Scientist: The target is a DUF6892 domain-containing protein from Pseudomonadota.
Target sequence: MNDNLKLLVLGWLYLEDEMIKSQLDNIHAMGFQDLIYGDNKKYAWFACIPEVRERILAIEISDKQLARVDYLSGECCDTHSMIMPNWDGTGDEFDLESFEGIEKLTNLKCLELLQLEKVIDGHKLLEMQLTEINSCEGLSDAIVIELERRGVVFS
Starting antibody, VH and VL, each numbered sequentially from its first residue: VH: EVQLVESGGGLVKPGGSLRLSCAASGFLFRRKFMNWVRQAPGKGLEWVGRILPGSNNPPTDYAAPVKGRFTISRDDSKNTLYLQMNSLKSEDTAVYYCTTDISIGRGPRTFNYWGQGTLVTVSS VL: QSVLTQPPSVSGAPGQRVTISCTGSSSNNVERYLIYWYQQLPGTAPKLIIYGNSNRPSGVPDRFSASKSGPSASLAITGLQAEDEADYYCQSGLNIFITEAVFGTGTKVTVL

The predicted pose of the binder on its target:
């Protein structure tokens, strides 16, 4: 699974899965924000904290957990805020570059607020069972036209 | 097109109860964090609490002055947010707003959409 | 009880610059929170004018700016205009780990 896709998936599962919630809470409790704010500053104000990103991406997600994901949003997900505490949504640090692994989200129906200009494999969406794409940017016209032909609602 | 409409405000005696509603439209209500914010007449803004999205028993958080007395709930099938207020006190007198974030894109959650508010008066 | 302290009022003539401070206590360290700013015209709901410490939503004039340094955040209004006369509130943000939002005490801006 592409790393930035995995961060979005974990961000949504935080709300829906108690095991994922517990693992993310444990990482947060390690206090890595002190590397930005505390007396032991290591990183710049707007930096990502690599130690947090590495730990979050090491979380294993089962097929049963992946099946609970019916929605992905580029809205500030809490995995982004853990990795980059001052992230304000400006910049492309968390933008998707690939849909690698998206086919594992067998119940995915809706995408929202995604910046997709960097995605090289947008055709993978044609293999999904999407019903709705809201406020997403950067899909090629050919892919948008074909998704609409298949009944996907864009707003 | 985004609309948040509060209702259910009115006059109530101390110790009484009141239930506020917020009817939502024009966005994916079931996917959004929803908040209540209040403002006593002539005073500043005070956050009351929030409810997260979720399919089963969504989490809630409350400000200390209302914890244990107020309960936030949501009905995603009706796109409606609720505030149940029990054991009301004179200091709960305020305009109550519902609010959410639906338009900043991939930025942090804010209070960028507000209803018009509904007045609750707690008076003996 | 967390408190974000703002001056009760500031004033300026048209075209001047005014600033509004938003200062946390030792127990409410503004440095660790994203700070937001709201404008409230009389009789209306608040309007978001700054999010994430310094960003303007679409439609907010660039004469509004904000910054954060240490325990304090600041809103600046340059080129002050009559329509800027309103109440202004700062707010410490929420996320899944920060479960309480705090509004500042509020500042009335008067245009002379």
């Amino acid at each position: 699974m592409n790393d930035n896709l995995k961060l979005l998936v974990l961000g949504w599962l935080y709300l829906e899965d108690e095991m994922i919630k517990s693992q993310l809470d444990n990482i947060h409790a390690m206090g890595f924000q002190d590397l930005i704010y505390g007396d032991n500053k290591k990183y710049a104000w707007f930096a990502c904290i690599p130690e947090v990103r590495e730990r979050i991406l090491a979380i294993e997600i089962s097929d049963k957990q992946l099946a609970r994901v019916d929605y992905l949003s580029g809205e500030c997900c809490d995995t982004h805020s853990m990795i980059m505490p001052n992230w304000d949504g400006t910049g492309d640090e968390f933008d998707l570059e690939s849909f690698e692994g998206i086919e594992k989200l067998t119940n995915l129906k809706c995408l929202e607020l995604l910046q997709l200009e960097k995605v090289i494999d947008g055709h993978k969406l044609l293999e999904m069972q999407l019903t709705e794409i809201n406020s997403c940017e950067g899909l090629s016209d050919a892919i948008v036209i074909e998704l609409e032909r298949r009944g996907v609602v864009f707003s | 097109e985004v609309q948040l409409v509060e209702s259910g405000g009115g006059l109530v005696k101390p110790g009484g109860s009141l239930r506020l509603s917020c009817a939502a439209s024009g966005f994916l209500f079931r996917r959004k964090f929803m908040n209540w914010v209040r403002q006593a007449p002539g005073k500043g803004l005070e956050w009351v609490g929030r409810i997260l999205p979720g399919s089963n028993n969504p989490p809630t958080d409350y400000a200390a002055p209302v914890k244990g007395r107020f309960t936030i709930s949501r009905d995603d099938s009706k796109n409606t947010l609720y505030l149940q207020m029990n054991s009301l006190k004179s200091e709960d007198t305020a305009v109550y707003y519902c609010t959410t974030d639906i338009s900043i894109g991939r930025g942090p959650r804010t209070f960028n959409y507000w209803g018009q508010g509904t007045l609750v008066t707690v008076s003996s | 009880q967390s408190v974000l302290t703002q001056p009760p009022s500031v004033s300026g003539a048209p075209g001047q610059r005014v600033t509004i401070s938003c200062t946390g206590s030792s127990s409410n360290n503004v440095e660790r929170y994203l700070i937001y700013w709201y404008q409230q015209l009389p009789g209306t709901a608040p309007k978001l004018i700054i999010y994430g410490n310094s960003n303007r939503p679409s439609g907010v004039p660039d004469r509004f700016s904000a910054s954060k340094s240490g325990p304090s955040a600041s809103l600046a209004i340059t080129g002050l205009q009559a329509e800027d006369e309103a109440d202004y509130y700062c707010q410490s943000g929420l996320n899944i780990f920060i479960t309480e939002a705090v509004f500042g005490t509020g500042t009335k801006v008067t245009v002379l």
The structures and the binding changes are a computational model's predictions; none of this was observed in an experiment. The first round is VH R31->Y/VL A101->P, in CDR-H1 and CDR-L3. What happens?

Colleague: Computed binding goes up, so the pair becomes the current lead. R31 lies against target W12 and Y71 and forms a salt bridge with D70. Y31 gives up that charge pair, keeps both aromatics and adds C110. An aromatic ring probably suits this patch better than a charged chain. VL 101 has no steady target contact before or after, so P101's share is unclear.

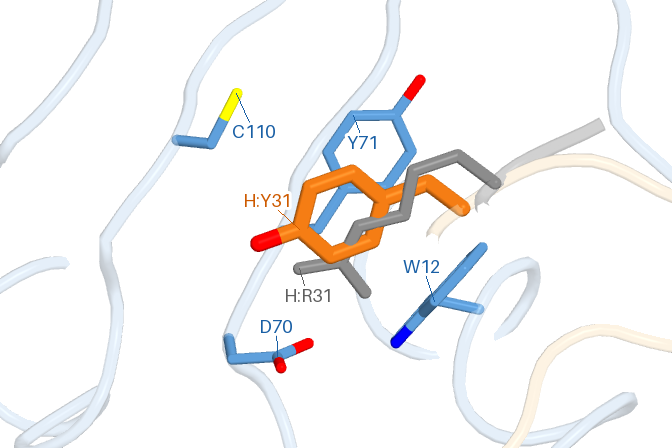
Close-up of VH R31->Y, with the old side chain gray, the new one orange and target W12, D70, Y71 and C110 blue. Each close-up shows one of several predicted models, with close polar atoms joined by dashes; some don't hold up in repeat predictions, and the text doesn't count them.

Scientist: Next comes VH G107->H/VL R32->Y, in CDR-H3 and CDR-L1.

Colleague: That is a poorer predicted binder, and the current lead stays. G107 shares a backbone-to-backbone hydrogen bond with target C76; H107 instead uses its side chain to bond the backbone of D88. On VL, Y32 still rests on Y37 but cannot keep R32's salt bridge with D34. Losing that charge pair may be part of the cost.

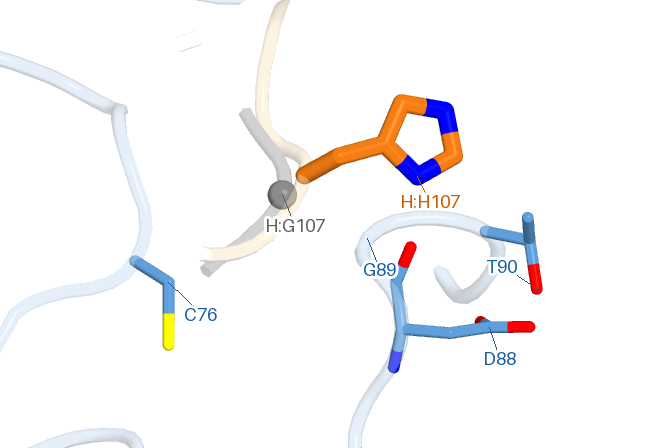
Close-up of VH G107->H near target C76, D88, G89 and T90.

Scientist: What about VH K32->H/G105->F/R106->S, one change in CDR-H1 and two in CDR-H3?

Colleague: Computed binding goes down sharply, and the lead is unchanged. K32 has salt bridges with target E75 and E112, while H32 keeps only a hydrogen bond to E112. R106 pairs with D95 and reaches G74, G89, G91 and Q115; S106 is left with a backbone bond to E75, and F105 makes one too. The likeliest reason is the loss of positive charge facing acidic residues, though the three changes can't be separated.

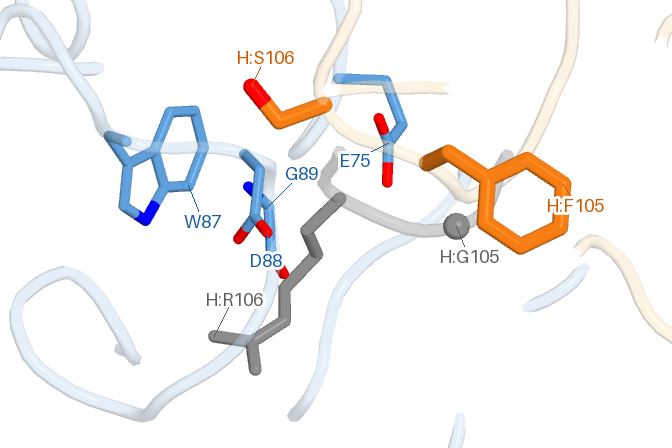
Close-up of VH G105->F/R106->S near target E75, W87, D88 and G89, with the old binder laid onto the new pose.

Scientist: Then VH L52->F/G105->E/P108->H, in CDR-H2 and CDR-H3?

Colleague: The predicted effect is negative, so nothing carries forward. Some contacts do improve: F52 now rests on target L15, and H108 stays against D88 while also bonding its backbone. But E105 finds no steady partner, and the backbone bonds from R106 and G107 to C76 disappear. A new acid close to target E75 is a plausible source of trouble.

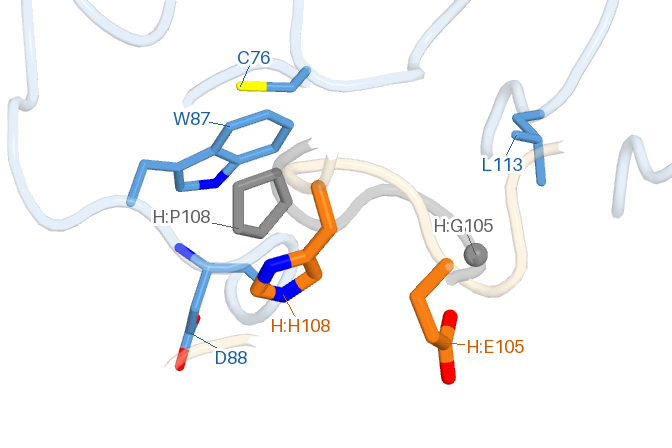
Close-up of VH G105->E/P108->H near target C76, W87, D88 and L113.

Scientist: And VH R106->K/VL F97->K, in the two CDR3 loops?

Colleague: Computed binding is about the same, and the current lead is kept. K106 retains the salt bridge with target D95 and the contacts with G89 and Q115, but loses G74 and the backbone bond to C76. K97 still touches Y14 and gains L15, yet it gives up H28 and M82 and sits near K21, a like charge. Keeping a positive charge at 106 may help explain why so little changes.

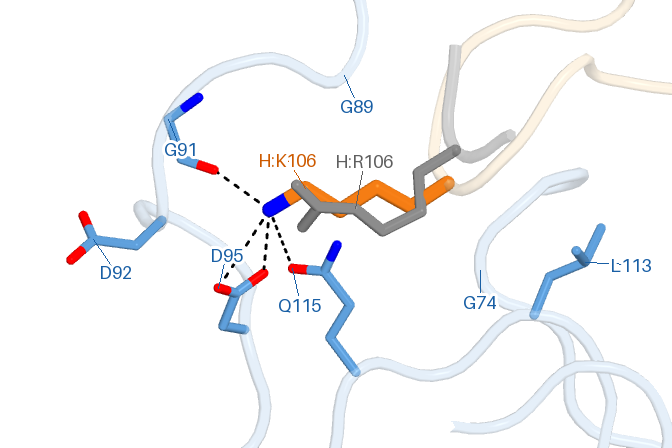
Close-up of VH R106->K near target G74, G89, G91, D92, D95, L113 and Q115.

Scientist: Now VH F33->Y/L52->F/VL I96->V, in CDR-H1, CDR-H2 and CDR-L3.

Colleague: This is a poorer predicted binder; the lead stands. Y33 trades F33's contact with target L15 for a hydrogen bond to D78, while F52 moves onto L15. V96 loses I96's contacts with S81 and M82. The smaller side chain probably fills that spot less well, but its share of the loss isn't isolated.

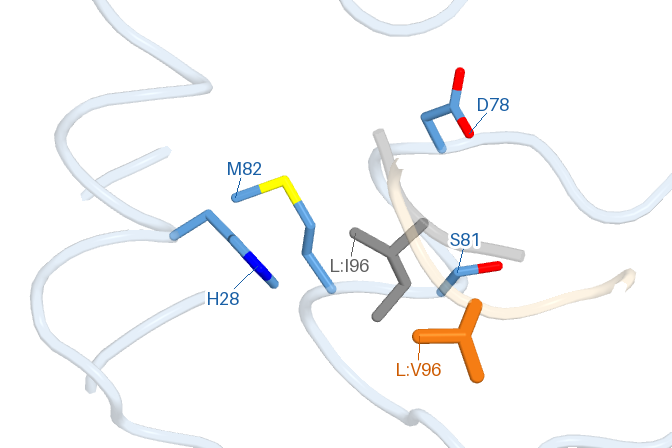
Close-up of VL I96->V near target H28, D78, S81 and M82.

Scientist: VH Y31->R/R109->H puts the original arginine back in CDR-H1 and alters CDR-H3. Does it work?

Colleague: No, computed binding goes down by a large margin, and the lead keeps Y31. R31 recovers its salt bridge with target D70 but loses C110. H109 gives up R109's salt bridge with D78, settling against E75 and C76. In the lead, R30 already pairs with D70, so a second arginine there may add little.

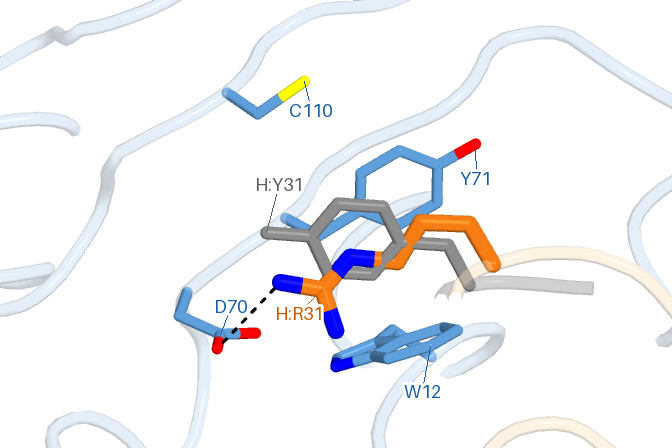
Close-up of VH Y31->R near target W12, D70, Y71 and C110.

Scientist: What does VH R30->K/K32->N do, both in CDR-H1?

Colleague: The predicted effect is negative, and the lead remains. K30 is still positive but loses the salt bridge with target D70. N32 loses everything K32 had: Y71, E75 and E112. A neutral side chain can't form salt bridges with those two acids, which probably hurts.

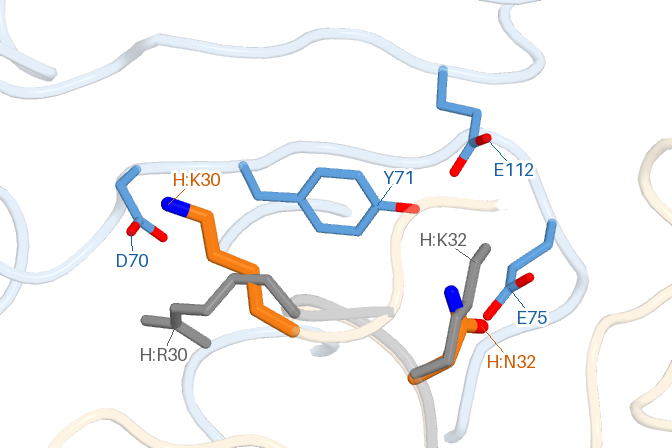
Close-up of VH R30->K/K32->N near target D70, Y71, E75 and E112.

Scientist: VH Y31->R returns with a different partner, VL Y51->L, in the framework.

Colleague: Computed binding again falls heavily, and the lead is untouched. R31 makes the same trade, D70 gained for C110 lost. L51 comes only slightly near target D88. Other VL residues gain contacts with W45, N86 and D88, but the backbone bonds from VH R106 and G107 to C76 are lost. The aromatic ring again looks like the better fit at 31.

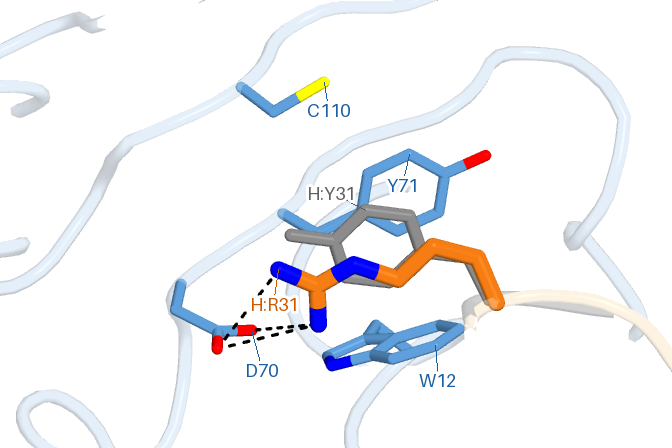
Close-up of VH Y31->R near target W12, D70, Y71 and C110.

Scientist: Next, VH P108->G/F111->K, both in CDR-H3.

Colleague: That is a better predicted binder and the new current lead. G108 drops P108's contact with target D88. F111 had no steady contact, whereas K111 forms a salt bridge with E112, lies against L113 and hydrogen-bonds N134 and S135. The new charge pair is the likely gain, though G108 came along with it.

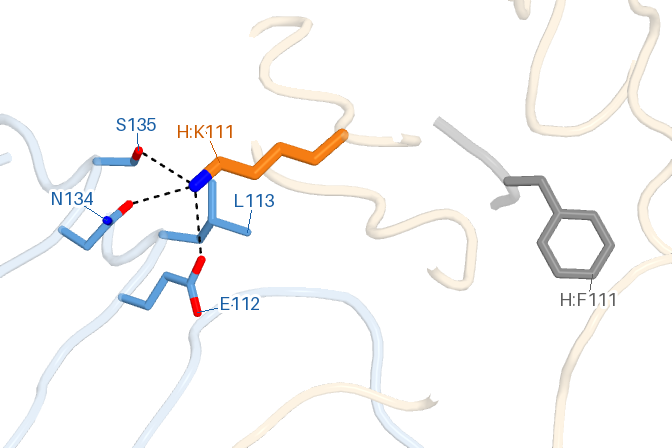
Close-up of VH F111->K near target E112, L113, N134 and S135, with the old binder laid onto the new pose.

Scientist: On this lead, how does VH Y31->R/R109->S fare?

Colleague: Far worse by prediction, so the lead holds. R31 repeats its exchange of C110 for a salt bridge with target D70. In this lead R109 bonds Q115 and the backbone of S135 and touches E137; S109 keeps none of that. Serine is probably too short to replace it.

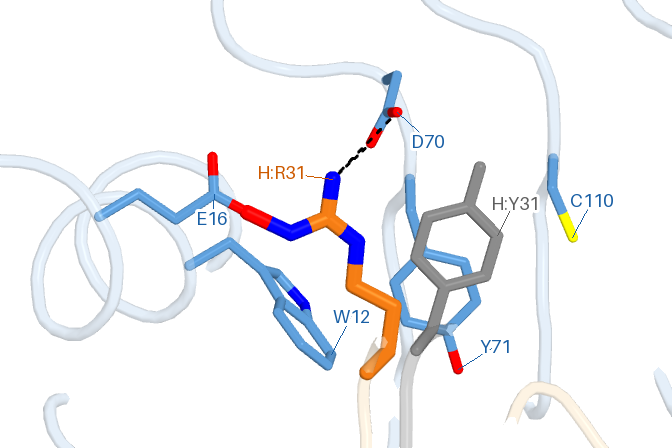
Close-up of VH Y31->R near target W12, E16, D70, Y71 and C110.

Scientist: And VH T110->V/VL L94->G/E100->V, all in the CDR3 loops?

Colleague: Computed binding goes up, and all three changes join the current lead. None of these positions has a steady target contact, before or after. Nearby shifts are mixed: VL F97 gains Y14 but leaves H28, and VH Y31 loses its hydrogen bond to D70. The contacts don't explain the gain.

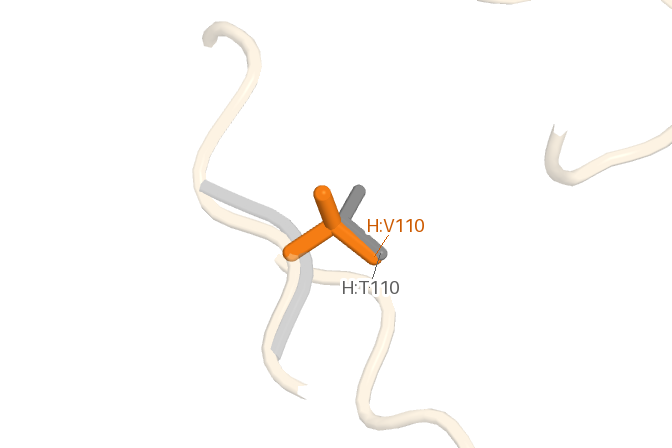
Close-up of VH T110->V, with no target residue close enough to be drawn.

Scientist: Then VH L28->Y/VL Y51->D/F97->L, in CDR-H1, the VL framework and CDR-L3.

Colleague: The predicted effect is strongly negative, and the lead stays. Y28 keeps target N134 but swaps E112 for E132. D51 has no steady contact. L97 still touches Y14, but loses L15, K21 and a backbone bond to D78. Leucine lacks phenylalanine's broad ring, a possible part of the loss.

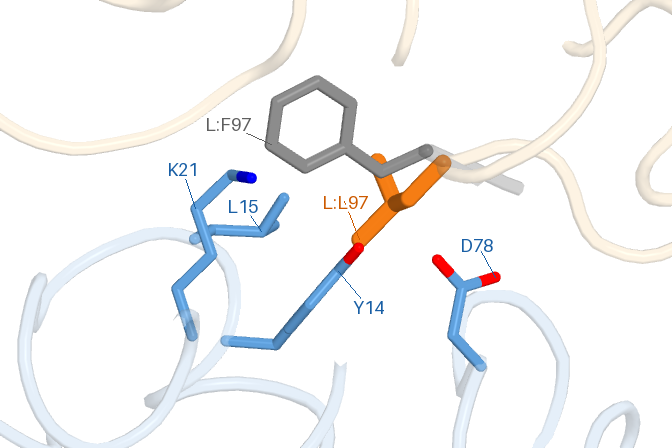
Close-up of VL F97->L near target Y14, L15, K21 and D78.

Scientist: What about VH Y31->L/F33->I/G54->Q, in CDR-H1 and CDR-H2?

Colleague: A much poorer predicted binder, so the lead is kept. L31 leaves target W12, D70, Y71 and C110 for E112 alone, and I33 loses L15. Q54 does gain hydrogen bonds to E16 and the L15 backbone. Losing two aromatic rings probably matters, but the whole pose shifts, so blame is hard to assign.

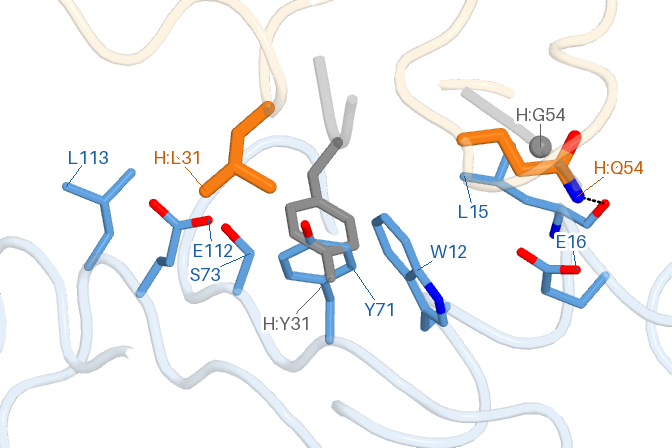
Close-up of VH Y31->L/G54->Q near target W12, L15, E16, Y71, S73, E112 and L113.

Scientist: So which design stands at the end?

Colleague: The lead from the VH T110->V/VL L94->G/E100->V round, predicted to bind far better than the start.
Final design, VH and VL: VH: EVQLVESGGGLVKPGGSLRLSCAASGFLFRYKFMNWVRQAPGKGLEWVGRILPGSNNPPTDYAAPVKGRFTISRDDSKNTLYLQMNSLKSEDTAVYYCTTDISIGRGGRVKNYWGQGTLVTVSS VL: QSVLTQPPSVSGAPGQRVTISCTGSSSNNVERYLIYWYQQLPGTAPKLIIYGNSNRPSGVPDRFSASKSGPSASLAITGLQAEDEADYYCQSGGNIFITVPVFGTGTKVTVL

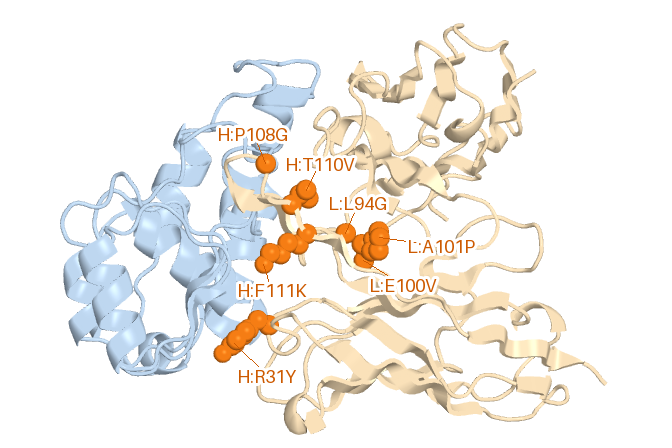
The whole final complex, with the target pale blue, the binder pale orange and the side chains that differ from the start as orange spheres.

Scientist: What does this target want from a binder?

Colleague: The predictions favor an aromatic at VH 31, against target W12, Y71 and C110: tyrosine came in with a gain, and arginine or leucine there always came with a large loss. They favor phenylalanine at VH 33, facing L15, and positive charge where the target is acidic: K32 by E75 and E112, R106 by D95, K111 by E112, and VL R32 by D34. At 106, lysine roughly held level, while serine came with a large loss. R109 looks worth keeping, since both replacements did badly, though each time beside Y31->R.

On VL, I96 and F97 offer greasy contact around Y14, L15 and D78; valine and leucine there came with losses, but lysine at 97 came with no real change. Avoid neutral side chains at VH 32, and be wary of adding an acid near E75. Every round combined changes, so these are leanings, not isolated effects. And a new contact alone is no guarantee: several losing rounds gained some.